A small protein surface crowded with charged and polar side chains is an awkward thing to bind. Water already satisfies those groups, so an antibody must replace the hydrogen bonds it displaces, with little greasy surface to help pay the cost. The target here is an XRE family DNA-binding transcriptional regulator from Bacillota, and the site spans a helix near its N-terminus and an acidic patch beside it.

Target sequence: MIVYDRLWNTMTQKGVTQYRLVVNGISHSTLARLKKNQTVNTDTLNKLCSILNCDIEEIVEYRAE

Starting antibody Fv: VH: EVQLVQSGAEVKKPGESLKISCKGSGYTSTKYRDGWVRQMPGKGLEWMGIIFARDSDTRYSPSFQGQVTISADKSITTAYLQWSSLKASDTAMYYCARVKGYYDNYYAYWGQGTLVTVSS VL: DIVMTQTPLSSPVTLGQPASISCRSSQSVQNPSGNNLLSWLQQRPGQPPRLLIYKASNRASGVPDRFSGSGAGTDFTLKISRVEAEDVGVYYCMQSNKAPNTFGGGTKVEIK

A model of the two together, with the target as the first chain:
Amino acid sequence: MIVYDRLWNTMTQKGVTQYRLVVNGISHSTLARLKKNQTVNTDTLNKLCSILNCDIEEIVEYRAE
Amino acid sequence: EVQLVQSGAEVKKPGESLKISCKGSGYTSTKYRDGWVRQMPGKGLEWMGIIFARDSDTRYSPSFQGQVTISADKSITTAYLQWSSLKASDTAMYYCARVKGYYDNYYAYWGQGTLVTVSS
Amino acid sequence: DIVMTQTPLSSPVTLGQPASISCRSSQSVQNPSGNNLLSWLQQRPGQPPRLLIYKASNRASGVPDRFSGSGAGTDFTLKISRVEAEDVGVYYCMQSNKAPNTFGGGTKVEIK
């Protein structure tokens, strides 16, 4: 299962708000999907890494079910 | 096993500079996050700030912004806490702590502490 | 800043009896994923802090099951079901949901 717990942790520690994500092109519907660990485009992952200046493993995690 | 080993106790005078270290072992990644925590004599814990070793991004508690410098040398897995001009009120125990895993927000690993004494 | 308030400040306890420590936050410590980013730390006399509980209720590796955490949002509890001599020390709650991270004032557990 792909989860985004790391995204929220990275944002908190870097002081990046959800509003700052929206201003930088992450739609509210995409945020809602991320909160629910639902499917997002890999382009969304590109944007998140760019906004946070981080690598993808700082945003997503695979958890064995 | 992950271990954090801090540099030894320091006795300093007001106005002197100081850089203390926290060396990690058991790590295989440069993406660790190290925090610094102050404990004044007989007092509780105070979060000073955190460094992201990957990009050297550093966040400070407002109480410590401009008072200290947090840095890292990821080639030797070492974090630093530095004062340019110590004050008597800097007398305290200083702990480094490392976030468990890559990106959790809790500190699973703690150094043994470095006692800094600043007196004339 | 999120203010963390611990009670009691001191908890003298008879060996083998339970202890209960409260931690309240001025704001929710729940993140967008629904996780409560609340940790409990133990500091034995003369030692560094040690992680006991993370995410409100998860025991850290090597922590005995007599330690349990509970709560959500702004109200959290650490329980020691049967206090042992080695449990003497100061216990801190810490939130990591918002920078700056903040600690409670500590609760001293001692044997009476």
């Amino acid at each position: 299962m792909i989860v985004y717990d790391r995204l929220w942790n990275t944002m908190t520690q870097k002081g990046v708000t959800q509003y700052r994500l929206v201003v930088n092109g992450i739609s509210h519907s995409t945020l809602a999907r991320l909160k629910k660990n639902q499917t997002v485009n890999t382009d969304t992952l590109n944007k998140l890494c760019s906004i946070l200046n981080c690598d993808i493993e700082e945003i997503v995690e695979y958890r064995a079910e | 096993e992950v271990q954090l080993v801090q540099s030894g106790a320091e006795v300093k005078k007001p106005g002197e500079s100081l850089k203390i270290s926290c060396k990690g072992s058991g790590y295989t990644s440069t993406k660790y996050r190290d925090g610094w925590v102050r404990q004044m004599p007989g007092k509780g814990l105070e979060w000073m700030g955190i460094i992201f070793a990957r990009d050297s991004d550093t966040r400070y508690s407002p109480s410590f912004q401009g008072q200290v410098t947090i840095s890292a040398d990821k080639s030797i897995t070492t974090a630093y806490l530095q004062w340019s001009s110590l004050k008597a009120s800097d007398t305290a125990m200083y702990y480094c702590a490392r976030v468990k895993g890559y990106y959790d927000n809790y500190y699973a690993y703690w150094g043994q502490g470095t006692l800094v004494t600043v007196s004339s | 800043d999120i203010v963390m308030t611990q009670t009691p400040l001191s908890s003298p306890v008879t060996l083998g009896q339970p202890a209960s420590i409260s931690c309240r936050s001025s704001q929710s410590v729940q993140n967008p994923s629904g996780n409560n980013l609340l940790s409990w730390l133990q500091q034995r006399p003369g030692q560094p802090p040690r992680l006991l509980i993370y995410k409100a209720s998860n025991r850290a590796s090597g922590v005995p099951d007599r330690f349990s955490g509970s709560g959500a949002g702004t109200d959290f509890t650490l329980k020691i079901s049967r206090v042992e001599a080695e449990d003497v020390g100061v216990y801190y709650c810490m939130q990591s949901n918002k920078a700056p991270n903040t600690f409670g004032g500590g609760t001293k557990v001692e044997i009476k």

All structures and outcomes below are computed predictions, and none has been checked at the bench. Antibody residues carry H: or L: for the heavy or light chain, while target residues have no prefix. Numbering runs sequentially along each chain, and each design is compared with the parent sequence, the best found so far.

The first design combines H:Arg59Tyr with L:Ser96Asn. H:Arg59 rests against Lys14 and hydrogen-bonds to its backbone, while L:Ser96 grazes Thr12. The pair is predicted to weaken binding and is dropped. No reliable arrangement of the complex emerges, so the loss of arginine's hydrogen bond is only a possible cause.

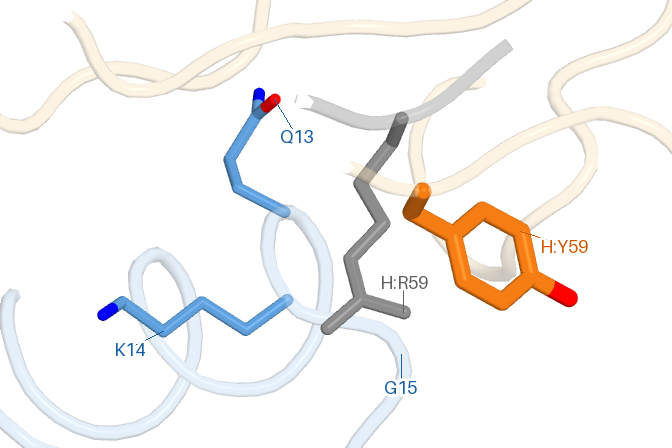
H:Arg59Tyr beside Gln13, Lys14 and Gly15, with the old side chain gray, the new one orange and target residues blue. Throughout, dashed lines are the polar contacts of just the one model drawn; the text follows the consensus of the predictions, so the two can differ.

H:Arg59Trp replaces the same partner of Lys14, this time with L:Lys55Ser, which removes a positive charge near Arg63. This design is also predicted to bind more weakly. Its contacts are uncertain, but easing charge repulsion should ordinarily help, which casts suspicion on a bulky ring at H:59.

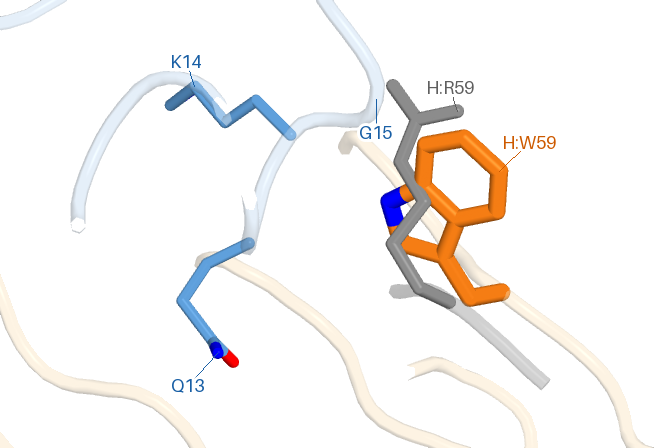
H:Arg59Trp with target residues Gln13, Lys14 and Gly15.

H:Asp55Pro and H:Arg59Gln both fall in CDR-H2, where the aspartate forms a salt bridge with Lys14 and a hydrogen bond with Asn53, and the arginine holds the Lys14 backbone. Predicted binding is about unchanged, and the parent sequence stays. Proline lies against Asn53 and Cys54, and glutamine still leans on Lys14. The new packing may offset the lost polar contacts, which include light-chain bonds to Asp5 and Thr12.

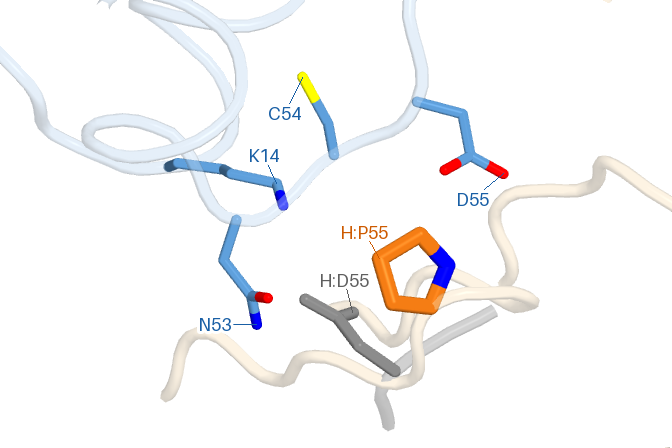
H:Asp55Pro among target residues Lys14, Asn53, Cys54 and Asp55.

Next, H:Arg54Glu reverses a charge, accompanied by L:Lys98Asn. H:Arg54 pairs with the target's Asp55, touches Cys54 and bonds to the Asn53 backbone, whereas L:Lys98 only brushes Thr12. The mutations are predicted to weaken binding. The complex cannot be placed with confidence, though a glutamate facing Asp55 would plausibly turn attraction into repulsion.

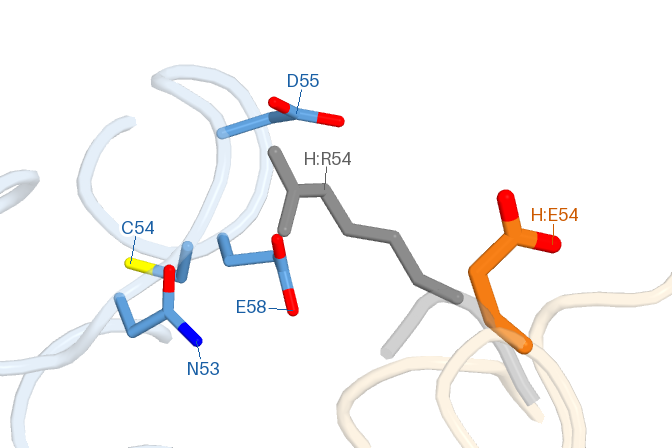
H:Arg54Glu near the target's Asn53, Cys54, Asp55 and Glu58.

H:Tyr103Arg and L:Ala99Lys alter both CDR3 loops. The tyrosine lies against Arg6, Glu57 and Glu58, with its backbone bonded to Asn9, and the alanine just reaches Thr12. The design is predicted to bind more weakly, and its geometry is unresolved. Arginine might suit the glutamates, but it sacrifices the ring and could put a positive charge beside Arg6.

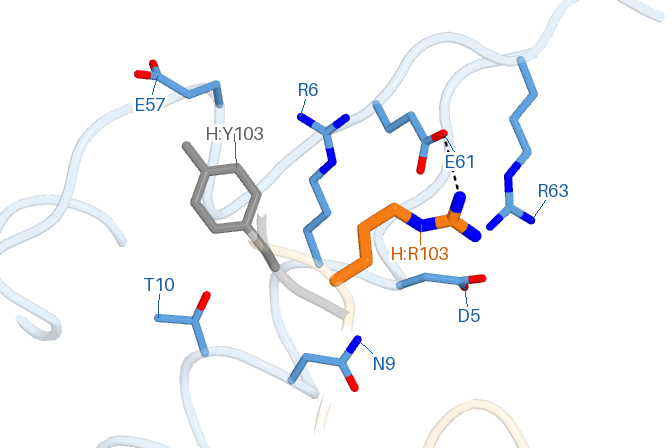
H:Tyr103Arg and nearby target residues, including Arg6, Asn9 and Glu57.

H:Asp55Gln comes with L:Ser33Ala, replacing the aspartate that engages Lys14 and Asn53 and a CDR-L1 serine that hydrogen-bonds to Asp5 and Trp8. Together they are predicted to strengthen binding, and both enter the parent sequence. Glutamine packs against Asn53 and Cys54 and hydrogen-bonds to Glu58, which also gains a bond from H:Tyr102. Alanine keeps contact with Asp5. Several polar links disappear, including the salt bridge from H:Lys31 to Asp55, but a neutral hydrogen-bond donor may suit this acidic patch well enough to outweigh them.

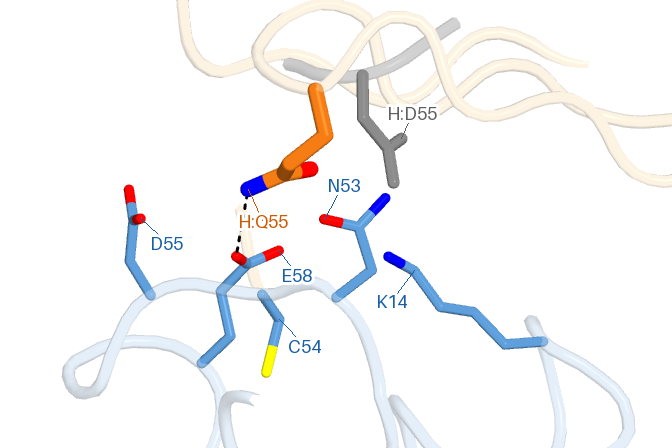
H:Asp55Gln with the target's Lys14, Asn53, Cys54, Asp55 and Glu58.

On that background, H:Asp57Pro removes the remaining salt bridge to Lys14, and L:Leu37Tyr enlarges a residue that skims Asn9. This design is predicted to bind far more weakly and is discarded. Without a dependable structure, the lost charge pair, proline's constraint on the backbone and crowding by tyrosine all remain possible causes.

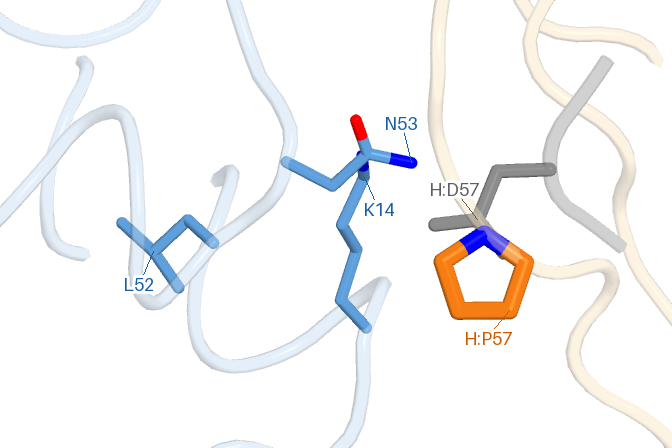
H:Asp57Pro, overlaid on the parent's pose, near Lys14, Leu52 and Asn53.

H:Asp104Ser and H:Asn105Leu change neighbors in CDR-H3. The aspartate makes glancing contact with Asn9 and Gln13, while the asparagine packs against both and hydrogen-bonds to Thr12 and Gln13. The pair is predicted to weaken binding. Serine gains a backbone hydrogen bond to Gln13, but leucine covers Asn9, Thr12 and Gln13 without bonding to them. Burying those polar groups without partners is the likely cost.

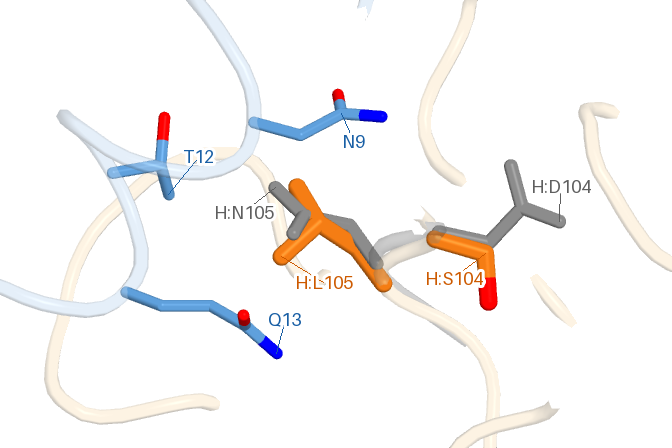
H:Asn105Leu and H:Asp104Ser opposite Asn9, Thr12 and Gln13.

H:Asp104Thr changes the same loosely engaged aspartate, now alongside L:Ala99Leu, whose alanine scarcely reaches Thr12. The design is predicted to bind more tightly and becomes the parent sequence. Threonine makes a backbone hydrogen bond to Gln13, and leucine extends over Gln13, Lys14 and Gly15 at the end of the helix. The pair probably helps by adding contact while leaving H:Asn105 in place, though their shares cannot be separated.

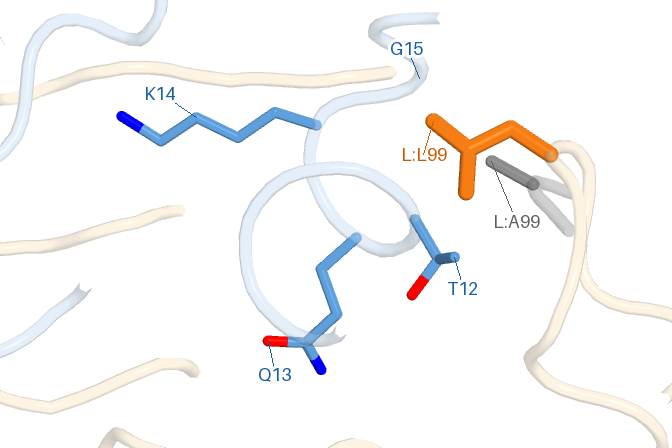
L:Ala99Leu beside Thr12, Gln13, Lys14 and Gly15.

H:Asp57Ser and H:Tyr103Leu replace the charged partner of Lys14 and the ring lying against Arg6 and Glu57. They are predicted to weaken binding and are not kept. Serine merely brushes Asn53, and leucine settles against Asp5 and Arg6. Neighboring CDR-H3 residues take over backbone bonding to Asn9, but H:Arg33 loses its salt bridge to Glu58 and H:Thr104 its bond to Gln13. The interface seems to rearrange without recovering what it gives up.

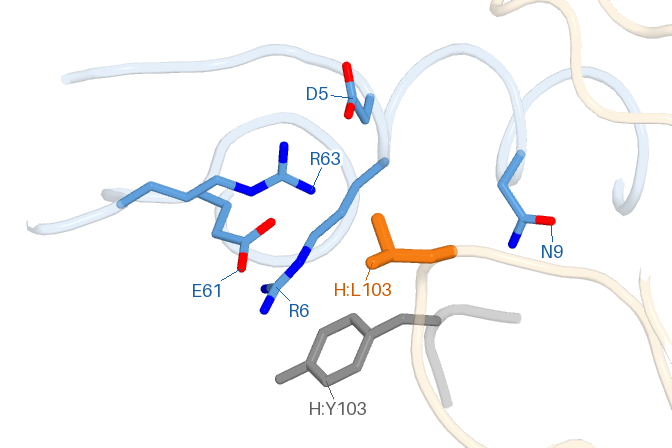
H:Tyr103Leu near Asp5, Arg6 and Asn9, with the parent overlaid on the new pose.

H:Arg33Asn is then paired with H:Asp57Ser. The CDR-H1 arginine hydrogen-bonds to Thr10 and Gln13 and pairs with Glu58, while the aspartate pairs with Lys14. Binding is predicted to be much weaker, and no trustworthy pose is found. Asparagine is neutral and probably too short to link the helix to the acidic patch, although the loss at H:57 may contribute too.

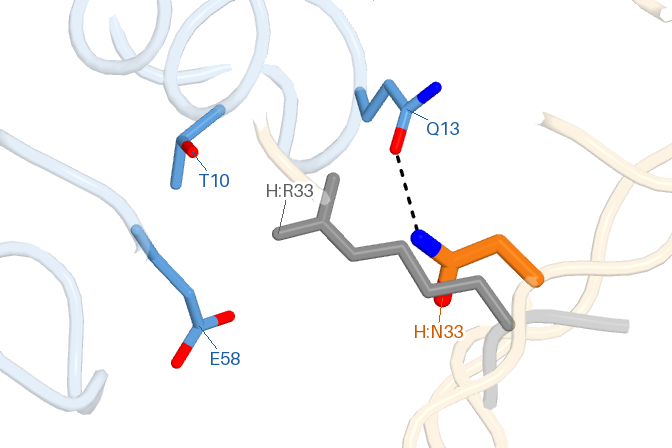
H:Arg33Asn with Thr10, Gln13 and Glu58.

H:Tyr103Arg returns with L:Leu99Tyr, exchanging the ring on Arg6 and Glu57 and the leucine over Gln13, Lys14 and Gly15. This combination is predicted to weaken binding greatly. The new contacts cannot be assigned, but arginine may again be repelled by Arg6, and a rigid tyrosine may not fit where leucine does.

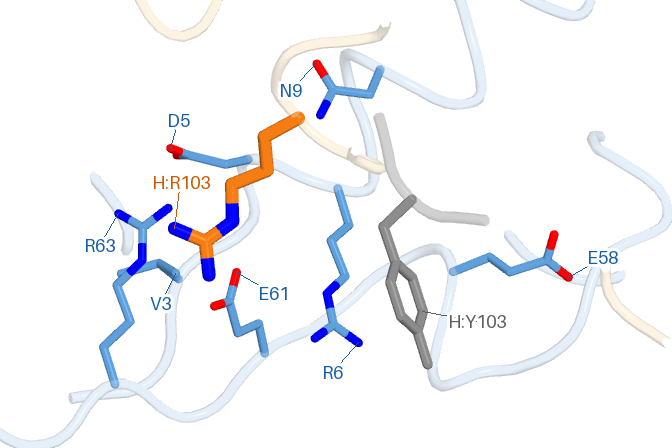
H:Tyr103Arg, overlaid on the parent's pose, with target residues including Arg6, Asn9 and Glu58.

L:Val29Leu and L:Leu37Gln both sit in CDR-L1, where the valine has no persistent contact with the target and the leucine lightly touches Thr12. The design is predicted to bind more tightly, so both mutations carry forward. L:Leu29 still makes no lasting contact, while L:Gln37 hydrogen-bonds to Asn9. Giving that target amide a polar partner is the simplest explanation, though L:Leu29 could help by shaping the loop.

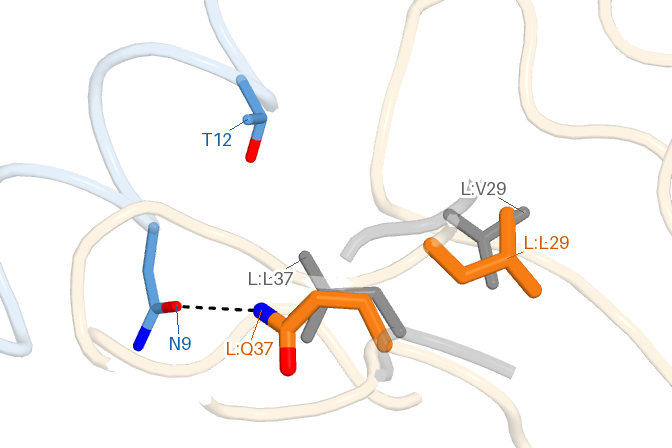
L:Leu37Gln and L:Val29Leu, shown with Asn9 and Thr12.

H:Thr30Ser changes a residue with no regular target contact, and H:Gln55Asp restores the starting aspartate where glutamine touches Asn53, Cys54 and Glu58. The pair is predicted to weaken binding, leaving the parent sequence as it is. Aspartate regains its links to Lys14 and Asn53, and H:Arg54 picks up contacts. However, glutamine's bond to Glu58 goes, as do those from H:Tyr102 to Glu57 and H:Asn105 to Thr12, and these losses appear to matter more.

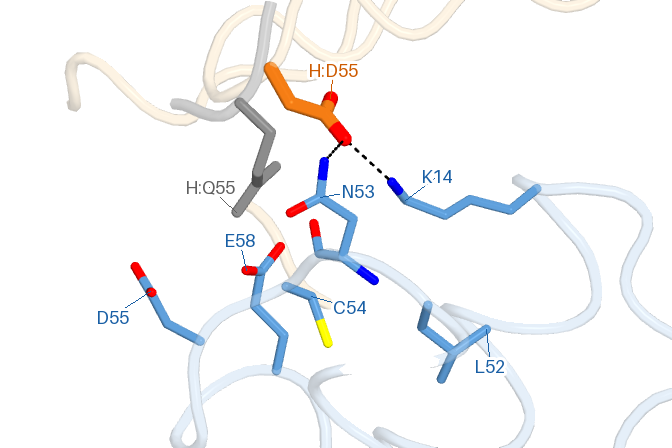
H:Gln55Asp amid target residues including Lys14, Asn53, Cys54 and Glu58.

H:Gln55Asp is also tried with L:Lys98Gln, replacing the same partner of Glu58 and a lysine that now has no stable contact. Again the design is predicted to bind more weakly. L:Gln98 only grazes Thr12, the Lys14 salt bridge returns, and the same CDR-H3 hydrogen bonds vanish. A similar result with different companion mutations points toward H:55, where a negative charge may be costly so near the target's Asp55 and Glu58.

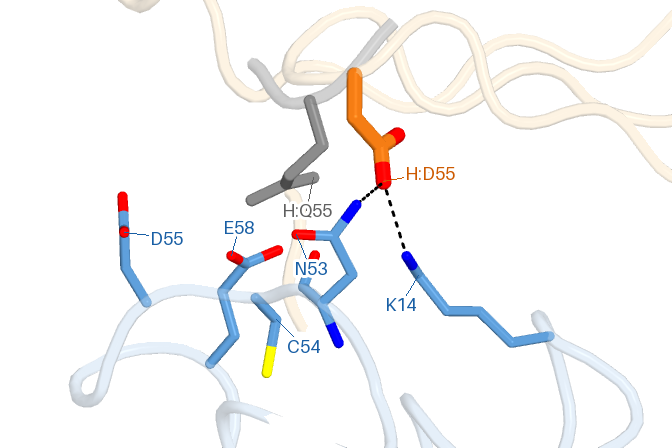
H:Gln55Asp with the target's Lys14, Asn53, Asp55 and Glu58 among the residues drawn.

The best design overall carries H:Asp55Gln, H:Asp104Thr, L:Val29Leu, L:Ser33Ala, L:Leu37Gln and L:Ala99Leu. It is predicted to bind far more tightly than the starting antibody, with moderate confidence in the modelled interface.

Final sequence: VH: EVQLVQSGAEVKKPGESLKISCKGSGYTSTKYRDGWVRQMPGKGLEWMGIIFARQSDTRYSPSFQGQVTISADKSITTAYLQWSSLKASDTAMYYCARVKGYYTNYYAYWGQGTLVTVSS VL: DIVMTQTPLSSPVTLGQPASISCRSSQSLQNPAGNNQLSWLQQRPGQPPRLLIYKASNRASGVPDRFSGSGAGTDFTLKISRVEAEDVGVYYCMQSNKLPNTFGGGTKVEIK

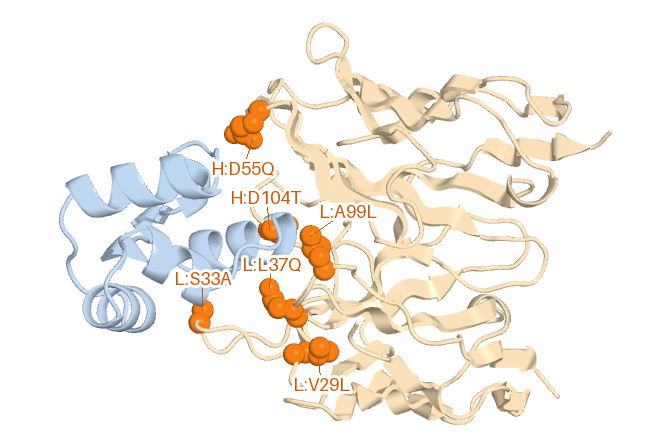
The final complex, with the target pale blue, the antibody pale orange and side chains that differ from the start shown as orange spheres.

The predictions favor a binder that holds the helix and the acidic patch together. Charged heavy-chain residues appear to anchor it: H:Arg33 spans Thr10, Gln13 and Glu58, H:Arg54 pairs with Asp55, H:Lys31 meets Glu57, and H:Asp57 holds Lys14 with help from H:Arg59. At H:55, neutral glutamine is favored over aspartate, even at the price of a salt bridge.

Along the helix, the favored designs offer amides at H:105 and L:37 to Asn9, Thr12 and Gln13, with a small neutral threonine at H:104. Packing comes from H:Tyr103 on Arg6, H:Tyr102 on the glutamates, L:Pro32 on Trp8, and H:Phe52 and L:Leu99 around Gln13.

Because the mutations come in pairs, advice on any one position is an inference. Still, the predictions argue against adding negative charge opposite the acidic patch, removing the charges at H:33 or H:57, putting aromatic rings at H:59, replacing H:Tyr103 with arginine or leucine, and covering the polar middle of the helix with side chains that cannot hydrogen-bond to it.